Mutating an antibody Fv against a YPEB domain protein

The target is the peptidase propeptide and YPEB domain-containing protein from Aquificota.

Target sequence, possibly a single domain: MLFQKSFWLNLVLLVGFSFSCPASISIEDAIRIAKPYVGEVIHSSKGQSKKTGECYYRVRGTEGTALIDAKDGKLIRFYRSR

Starting heavy chain (HC) and light chain (LC), each numbered sequentially: VH: QVQLTESGPGLVAPSQSLSITCTVSGFSLTYYVDHWVRQPPGKGLEWLVVISPLGNTYYNSALKSRLSISKDNSKSQVFLKMNSLQTDDTAMYYCARLYPNWYWGQGTTLTVSS VL: DIELTQSPATLSVTPGDSVSLSCRASQSVSNSLHWYQQKSHESPRLLIKYANKLLSGIPSRFSGSGSGTDFTLSINSVETEDFGMYFCQQDTRYPLTFGGGTKLEIK

Co-folded model of the target and the binder:
């Protein structure tokens, strides 16, 4: 009872519920949305906010990095490159 | 429902300036990029310019010396301006939110004629 | 600038025929090639994005193929509403560029 129920239940809740967050747009769309901000794209990836559970695309280019909401394509944040 | 509606002067004389307004509804210009494309009668499409939510712009270099773009987010409007009009600037002018959903306005016709 | 060359310029067919429209890029655009339909006095309508991804609401008789420089739009069993202009477009880099179009007309 000590380790199995409470410990495994916490581990199962942390690990067993890792569904992909909903995404309505593709990474290709996100790259096009990001291009006016980031310039030539170098790297892109999908991420999930630990705070909200929402999916985003991280698009890094020559002028900076943009985070694009994976559901609706809104700009979340832009970090100018230096 | 997303809509983009272009409005402009219709007919202008050569050497004059053009101002076309794109009025958007169903979304905010603080979140989405706006593109402009024109189409001469019976011809193909020519991309003109893009403006981002934060004001980043890229112009088609062939027209950059004559084009400017601005917006008023509170009015949900984007303004395309073109100077030194010539007869070959006669075209249908479109604004569009291409990404992610590929929304186009219905276009507004500009005729440049004496 | 990336030039897109469409062929043929005009394609005359009878409803029920199957057709293929070609778009060739002057340099690789990977899968960044999109297909539009445009009818008289209308704005362009996107049919296919990223070479082969059919948009929701577009009839399944439309399909796209290709990558890099050579792309094809196919229409299986042309219907009367399909007559009009077809354009390809790339967005690998600015400026965005369009092909000159293929006119699909009734024979």
């Amino acid at each position: 009872m000590l380790f199995q129920k409470s410990f495994w239940l916490n581990l199962v809740l942390l690990v067993g519920f890792s569904f992909s967050c909903p995404a309505s747009i593709s990474i290709e769309d996100a790259i096009r949305i990001a291009k006016p901000y980031v310039g030539e794209v170098i790297h892109s990836s999908k991420g999930q906010s630990k705070k909200t559970g929402e999916c985003y695309y991280r698009v890094r280019g020559t002028e900076g990095t943009a985070l694009i909401d994976a559901k609706d394509g809104k700009l979340i944040r832009f970090y100018r490159s230096r | 429902q997303v809509q983009l509606t272009e409005s402009g002067p219709g007919l202008v004389a050569p050497s004059q300036s053009l101002s076309i307004t794109c009025t958007v509804s169903g979304f905010s210009l603080t979140y989405y990029v706006d593109h402009w494309v024109r189409q001469p009668p019976g011809k193909g499409l020519e991309w003109l310019v893009v403006i981002s939510p934060l004001g980043n712009t890229y112009y088609n270099s062939a027209l950059k010396s004559r084009l400017s773009i601005s917006k008023d987010n509170s009015k949900s409007q984007v303004f395309l301006k073109m100077n030194s009009l010539q007869t070959d600037d006669t075209a249908m002018y479109y604004c569009a939110r291409l990404y992610p959903n590929w929304y186009w306005g219905q276009g507004t016709t500009l005729t440049v004629s004496s | 600038d990336i030039e897109l060359t469409q062929s043929p310029a005009t394609l005359s067919v009878t409803p029920g025929d199957s057709v293929s429209l070609s778009c060739r890029a002057s340099q690789s655009v990977s899968n960044s090639l999109h297909w539009y339909q445009q009818k008289s006095h209308e704005s362009p309508r996107l049919l296919i994005k990223y070479a082969n991804k059919l948009l929701s609401g577009i009839p399944s008789r439309f399909s796209g193929s290709g990558s890099g420089t050579d792309f094809t739009l196919s229409i299986n069993s042309v219907e009367t509403e399909d007559f009009g202009m077809y354009f390809c477009q790339q967005d690998t880099r600015y400026p965005l560029t369009f092909g000159g179009g293929t006119k699909l007309e009734i024979k």

Every structure and outcome here is a computed prediction, and none comes from an experiment.

1. How does the HC Y32L candidate bind compared with the starting design? It is predicted to bind more tightly and becomes the reference, the design on which further mutations are made. HC Tyr32, in CDR-H1, hydrogen-bonds to the backbone of target Asp72 and rests against Asp72 and Lys74, whereas leucine makes no lasting contact. Elsewhere, HC Asn56 gains packing with target Pro36, and LC Tyr50 with target Arg32. The benefit may be indirect, since the local contacts do not explain it.

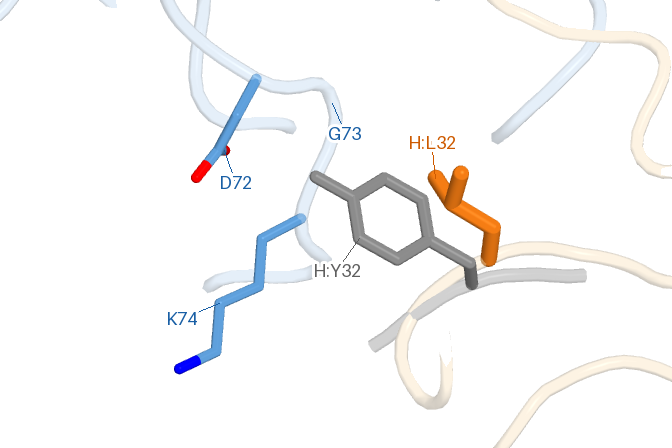
HC Y32L, with the old side chain in gray, the new one in orange, and target Asp72, Gly73 and Lys74 in blue. Here and below, any dashes link polar atoms that lie close in one sampled model; a bond that most other predictions lack is treated as absent in the text.

2. How does LC S32T/Y50W alter the interaction? The modelled interaction is greatly diminished, and the reference stays. In CDR-L1, threonine replaces the hydrogen bond from LC Ser32 to target Arg32 with simple packing. In CDR-L2, tryptophan still covers target Glu28 and Asp29 but loses the hydrogen bonds LC Tyr50 makes there. Salt bridges from LC Lys49 to target Asp29 and LC Lys53 to target Glu28 also vanish. This charged helix seems to need polar partners as well as coverage.

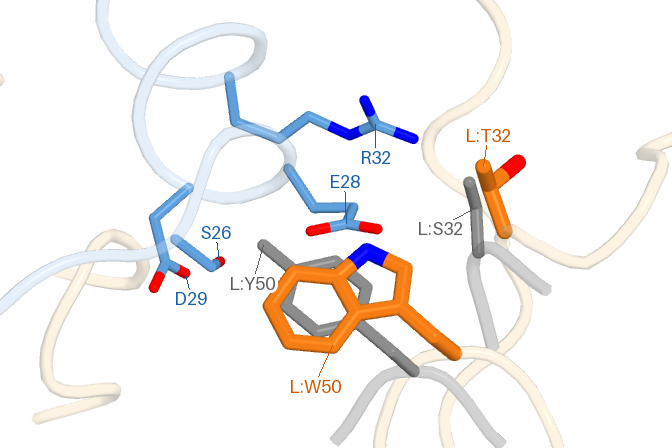
LC S32T/Y50W beside target Glu28, Asp29 and Arg32.

3. Which way does HC Y31L with LC Y50W shift affinity? Predicted affinity drops steeply, so neither mutation is kept. In the reference, HC Tyr31 lies against target Lys74, and LC Tyr50 hydrogen-bonds to target Glu28 and Asp29. The candidate cannot be placed reliably, leaving its contacts unknown. Losing the hydroxyl of LC Tyr50 is a plausible cause, though HC Leu31 may contribute.

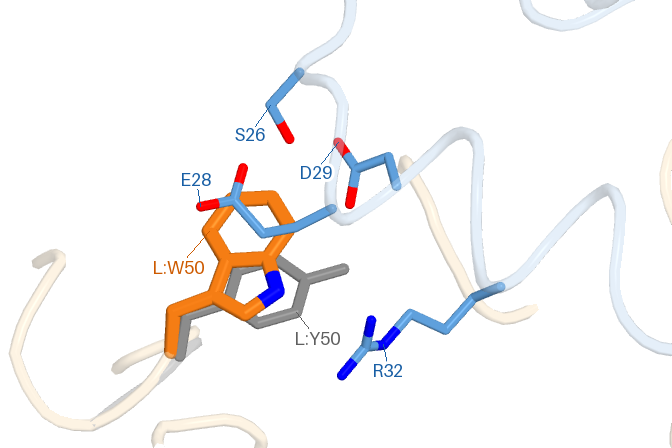
LC Y50W overlaid on the reference pose, near target Glu28, Asp29 and Arg32.

4. How does the LC Y50R/Y94R candidate bind compared with the reference? It is expected to bind far more weakly and is set aside. Arginine might seem suited to target Glu28 and Asp29, but LC position 50 also borders target Arg32, and LC Tyr94 in CDR-L3 leans on target Lys35. No dependable binding arrangement emerges, so charge repulsion and lost aromatic packing remain inferences.

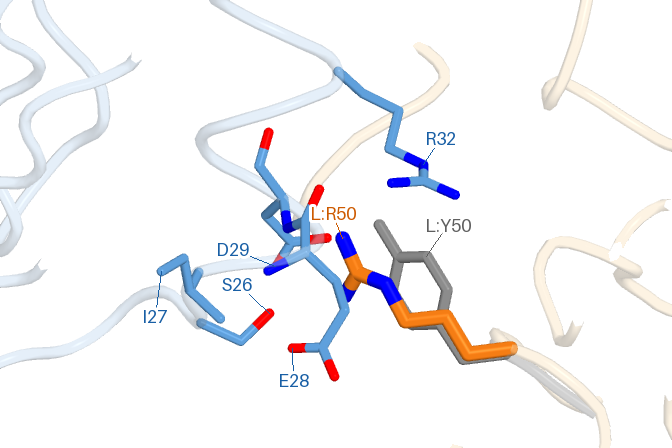
LC Y50R overlaid on the reference pose, near target Glu28, Asp29 and Arg32.

5. What does HC S52K do to the interaction? It sharply diminishes the predicted interaction and is not adopted. HC Ser52, in CDR-H2, sits against target Tyr37, and with lysine the antibody has no well-defined position on the target. A long, charged side chain probably cannot fit where the small serine does.

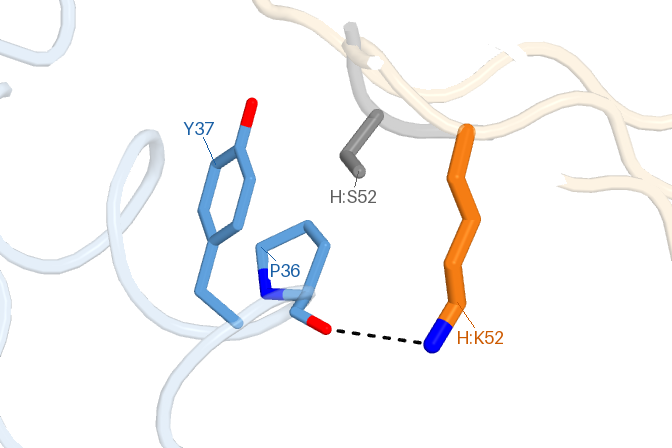
HC S52K beside target Pro36 and Tyr37.

6. In which direction does HC Y31G move affinity? Predicted affinity is about unchanged, and the reference stands. The ring that lay on target Lys74 is gone, and glycine only grazes target Tyr37, Lys74 and Leu75. HC Leu32 gains contact with target Gly73, while HC Pro100 loses target Ile33. The ring at HC position 31 appears dispensable.

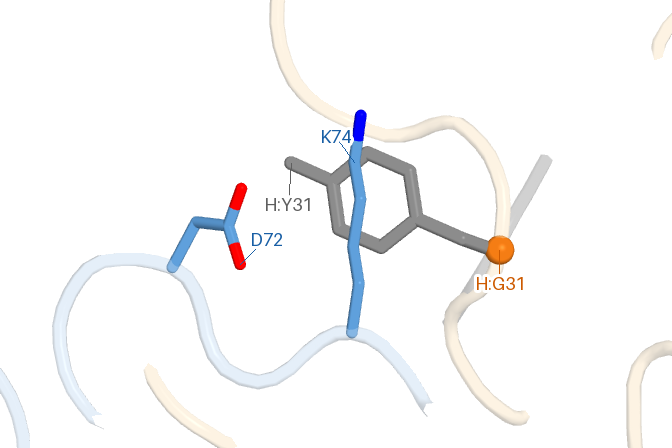
HC Y31G beside target Asp72 and Lys74.

7. How well does a candidate with HC Y99D and LC T92A bind? It is predicted to bind much more weakly than the reference and is dropped. HC Tyr99, in CDR-H3, covers target Arg32 and Ile33, while LC Thr92 merely brushes target Lys35. The new complex is too uncertain to interpret. Aspartate offers little surface to target Ile33 and may be repelled by nearby Asp29, making the HC mutation the likelier cause.

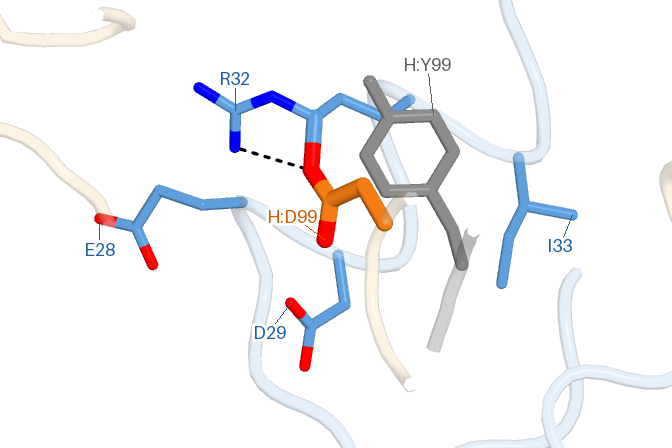
HC Y99D beside target Glu28, Asp29, Arg32 and Ile33.

8. How does HC L32H/V33I with LC N31A change the interaction? The computed interaction is much diminished, and the reference is retained. HC Leu32 has no stable contact, HC Val33 just reaches target Ile33 and Pro36, and LC Asn31 skims target Glu28. Such slight contacts do not explain the loss, and the candidate yields no trustworthy pose.

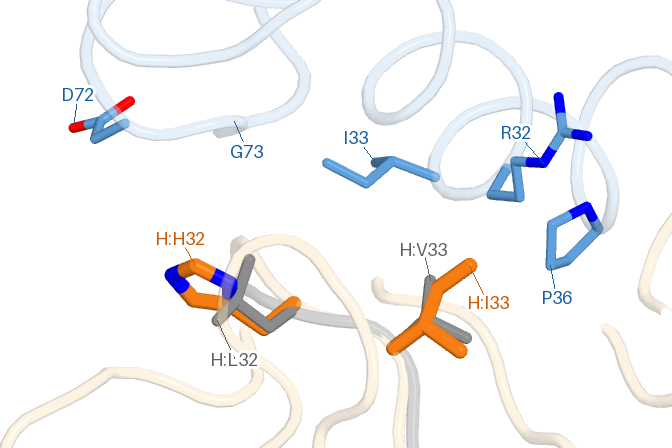
HC L32H/V33I overlaid on the reference pose, near target Ile33, Pro36, Asp72 and Gly73.

9. Where does HC L54I with LC Y50W/T92I take affinity? Predicted affinity falls a long way, and nothing is carried forward. HC Ile54 keeps leucine's contacts with target Tyr37 and Phe78 but loses Leu75. LC Trp50 touches target Glu28 and Arg32 without tyrosine's hydrogen bonds, and the faint contact at LC position 92 moves from target Lys35 to Arg32. The antibody shifts, and LC Lys53 loses its salt bridge to target Glu28. LC Y50W again accompanies a large loss, though it is not isolated.

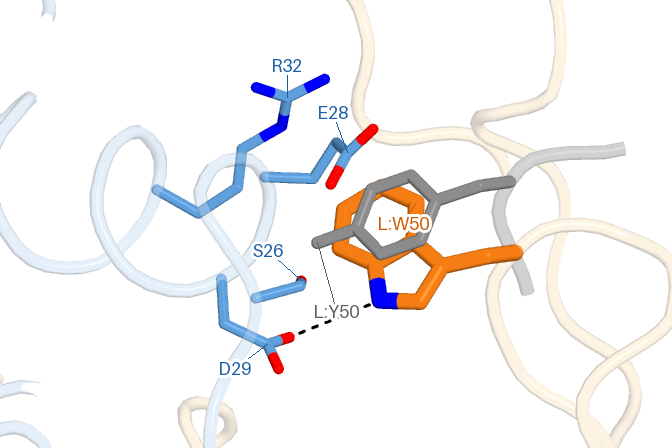
LC Y50W beside target Ser26, Glu28, Asp29 and Arg32.

10. How does the LC S32T/D91E/T92D candidate bind relative to the reference? It is modelled as binding more weakly and is not kept. LC Glu91 preserves aspartate's salt bridge to target Arg32, and the backbone of LC Asp92 hydrogen-bonds to target Lys35, but LC Thr32 loses serine's bond to target Arg32. That arginine now meets HC Leu98 and the HC Pro100 backbone instead of HC Tyr99, and HC Pro100 leaves target Ile33. The rearranged site probably fits the helix less well.

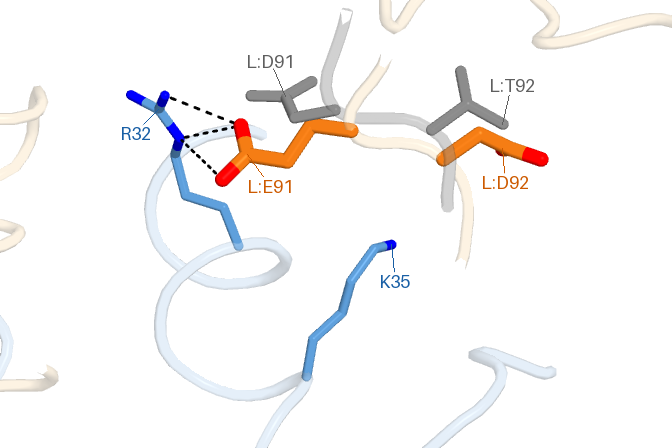
LC D91E/T92D beside target Arg32 and Lys35.

11. What effect does HC Y99Q with LC S32T/Y50G have on the interaction? The predicted interaction is severely diminished, so the reference holds. The mutations remove the HC Tyr99 ring from target Arg32 and Ile33, strip the LC Tyr50 side chain from target Glu28 and Asp29, and replace the serine bonded to target Arg32. No reliable placement results, plausibly because so much support for this helix goes at once.

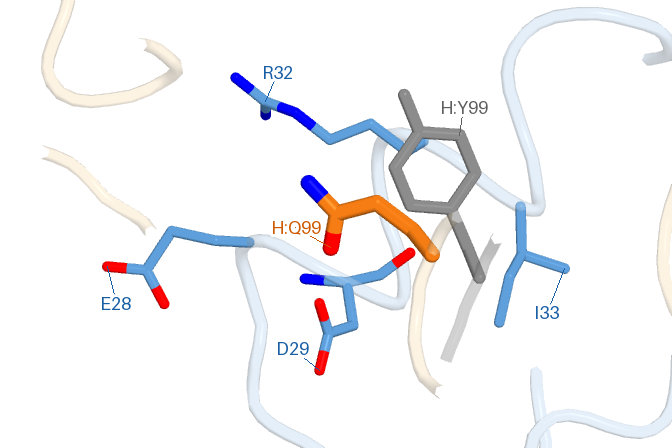
HC Y99Q overlaid on the reference pose, near target Asp29, Arg32 and Ile33.

12. Which way does affinity go with HC S52V and LC Y94Q? It is expected to drop sharply, and both mutations are discarded. Valine puts a branched, nonpolar group where HC Ser52 meets target Tyr37, and glutamine removes the ring lying along target Lys35. Either could be responsible, and the modelled complex is too uncertain to show new contacts.

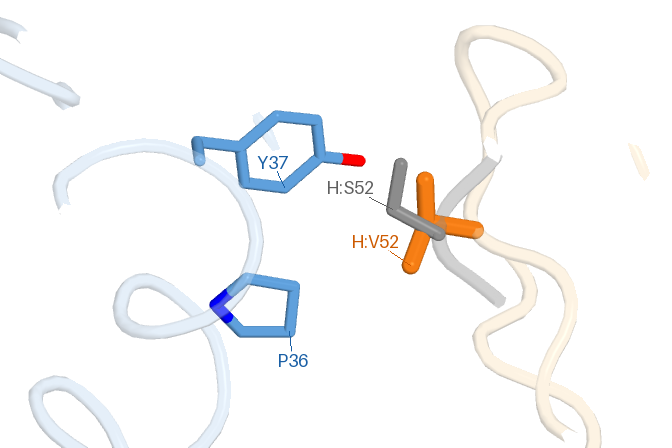
HC S52V beside target Pro36 and Tyr37.

13. How does the HC S52T/Y58R candidate bind compared with the reference? It is predicted to bind more tightly and becomes the new reference. HC Thr52 retains a hydroxyl and touches target Pro36 as well as Tyr37. HC Arg58 keeps tyrosine's packing against target Pro36, adding a hydrogen bond to its backbone and a salt bridge to target Glu63. The backbones of LC Asp91 and Thr92 gain hydrogen bonds to target Lys35, while HC Asn56 loses its packing with target Pro36 and LC Lys53 its bridge to target Glu28. The added polar contacts probably help, but neither mutation can be credited alone.

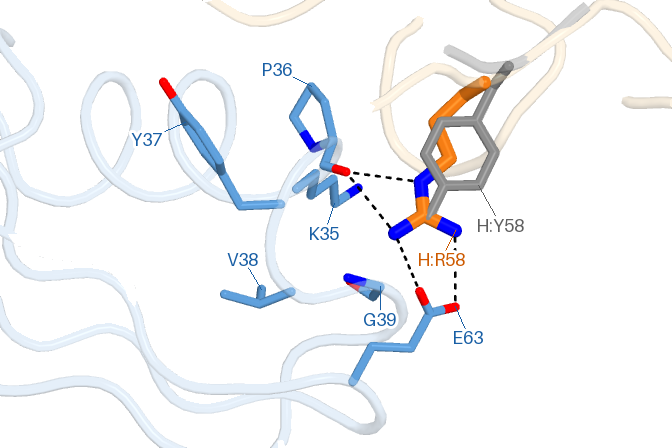
HC Y58R beside target Lys35, Pro36, Tyr37 and Glu63.

14. How does LC S32N/D91S affect the interaction? The computed interaction is greatly diminished, and the pair is left behind. In the reference, target Arg32 is held by a hydrogen bond from LC Ser32 and a salt bridge from LC Asp91. The candidate finds no convincing pose. Serine cannot balance arginine's charge, which is a likely cause, and the larger asparagine may also fit poorly.

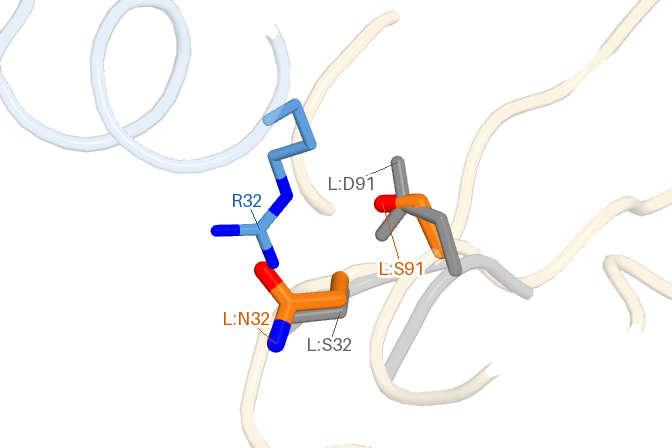
LC S32N/D91S overlaid on the reference pose, near target Arg32.

15. In which direction does HC Y31D/L32Y/V33A shift affinity? Predicted affinity rises, and this candidate takes over as the reference. HC Asp31 adds a salt bridge to target Lys74, where tyrosine offered only packing. The restored HC Tyr32 again bonds to the backbone of target Asp72 and lies against Lys74. HC Ala33 gives up valine's glancing contacts. LC Lys53 regains its bridge to target Glu28, while HC Leu54 loses target Phe78 and LC Tyr50 loses target Arg32. The new charge pair is a plausible contributor, though its share is unknown.

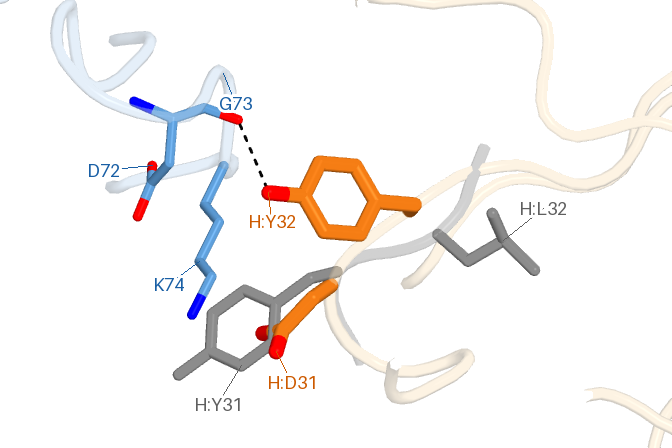
HC Y31D/L32Y beside target Asp72, Gly73 and Lys74.

16. How does the LC T92V candidate bind? It is predicted to bind about as well as the reference, which stays in place. Valine has nearly the shape of threonine and makes the same hydrogen bond to target Lys35. That bond uses the LC backbone, which probably explains why the hydroxyl is not missed.

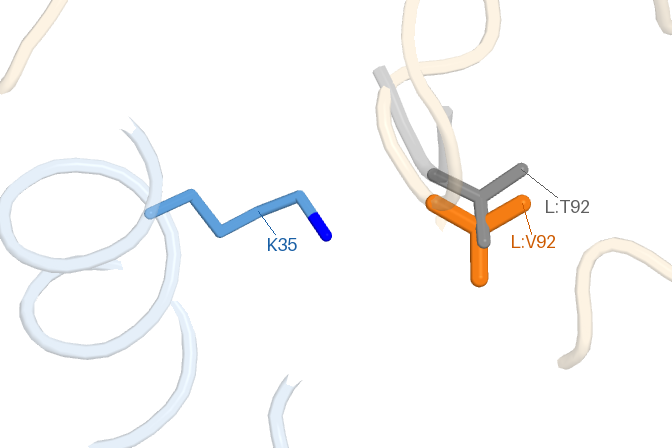
LC T92V beside target Lys35.

17. What does HC Y32F do to the interaction? It leaves the modelled interaction essentially unaltered, and tyrosine is retained. Phenylalanine still rests on target Lys74 but cannot hydrogen-bond to the backbone of target Asp72. That bond seems to add little, consistent with the earlier outcome for leucine here.

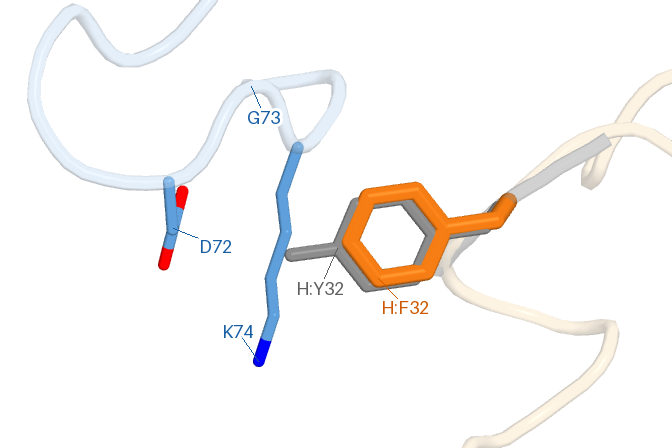
HC Y32F beside target Asp72, Gly73 and Lys74.

The best design overall is candidate 15, which carries HC Y31D/V33A/S52T/Y58R and the original LC. It is predicted to bind far better than the starting design, and its interface is modelled with confidence.

Its sequence: VH: QVQLTESGPGLVAPSQSLSITCTVSGFSLTDYADHWVRQPPGKGLEWLVVITPLGNTRYNSALKSRLSISKDNSKSQVFLKMNSLQTDDTAMYYCARLYPNWYWGQGTTLTVSS VL: DIELTQSPATLSVTPGDSVSLSCRASQSVSNSLHWYQQKSHESPRLLIKYANKLLSGIPSRFSGSGSGTDFTLSINSVETEDFGMYFCQQDTRYPLTFGGGTKLEIK

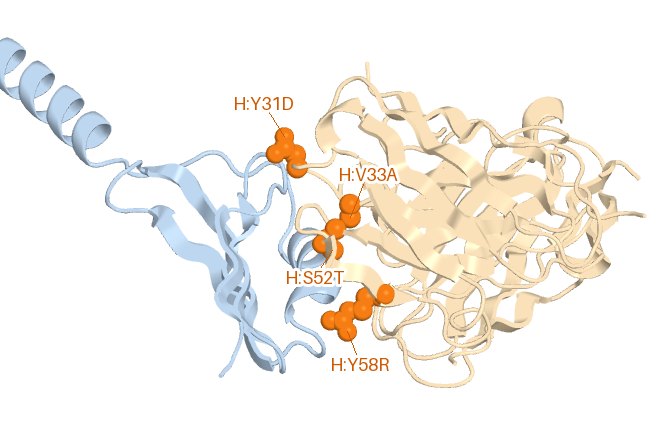
The whole final complex, with the target in pale blue, the antibody in pale orange and side chains that differ from the start as orange spheres.

What does this target want from a binder? Along the target helix bearing Glu28, Asp29, Arg32 and Ile33, the predictions favor hydrogen bonds and matched charges backed by ring packing. LC Tyr50, Lys49 and Lys53 meet the acids, LC Ser32 and Asp91 hold the arginine, and HC Tyr99 and Pro100 cover the isoleucine.

Around target Lys35, Pro36 and Tyr37, the favored design uses the CDR-L3 backbone, an aromatic LC Tyr94, nonpolar HC Val50 and Leu54, and a small hydroxyl-bearing residue at HC position 52. Charge pairs from HC Arg58 to target Glu63 and HC Asp31 to target Lys74 accompany predicted gains, although each arrives with other mutations. HC position 32 tolerates leucine or phenylalanine, and LC position 92 tolerates valine.

The predictions most directly disfavor lysine at HC position 52. On the evidence of combined mutations, they also argue against replacing LC Tyr50, even with tryptophan, removing the rings of HC Tyr99 or LC Tyr94, and disturbing the LC serine and aspartate that hold target Arg32.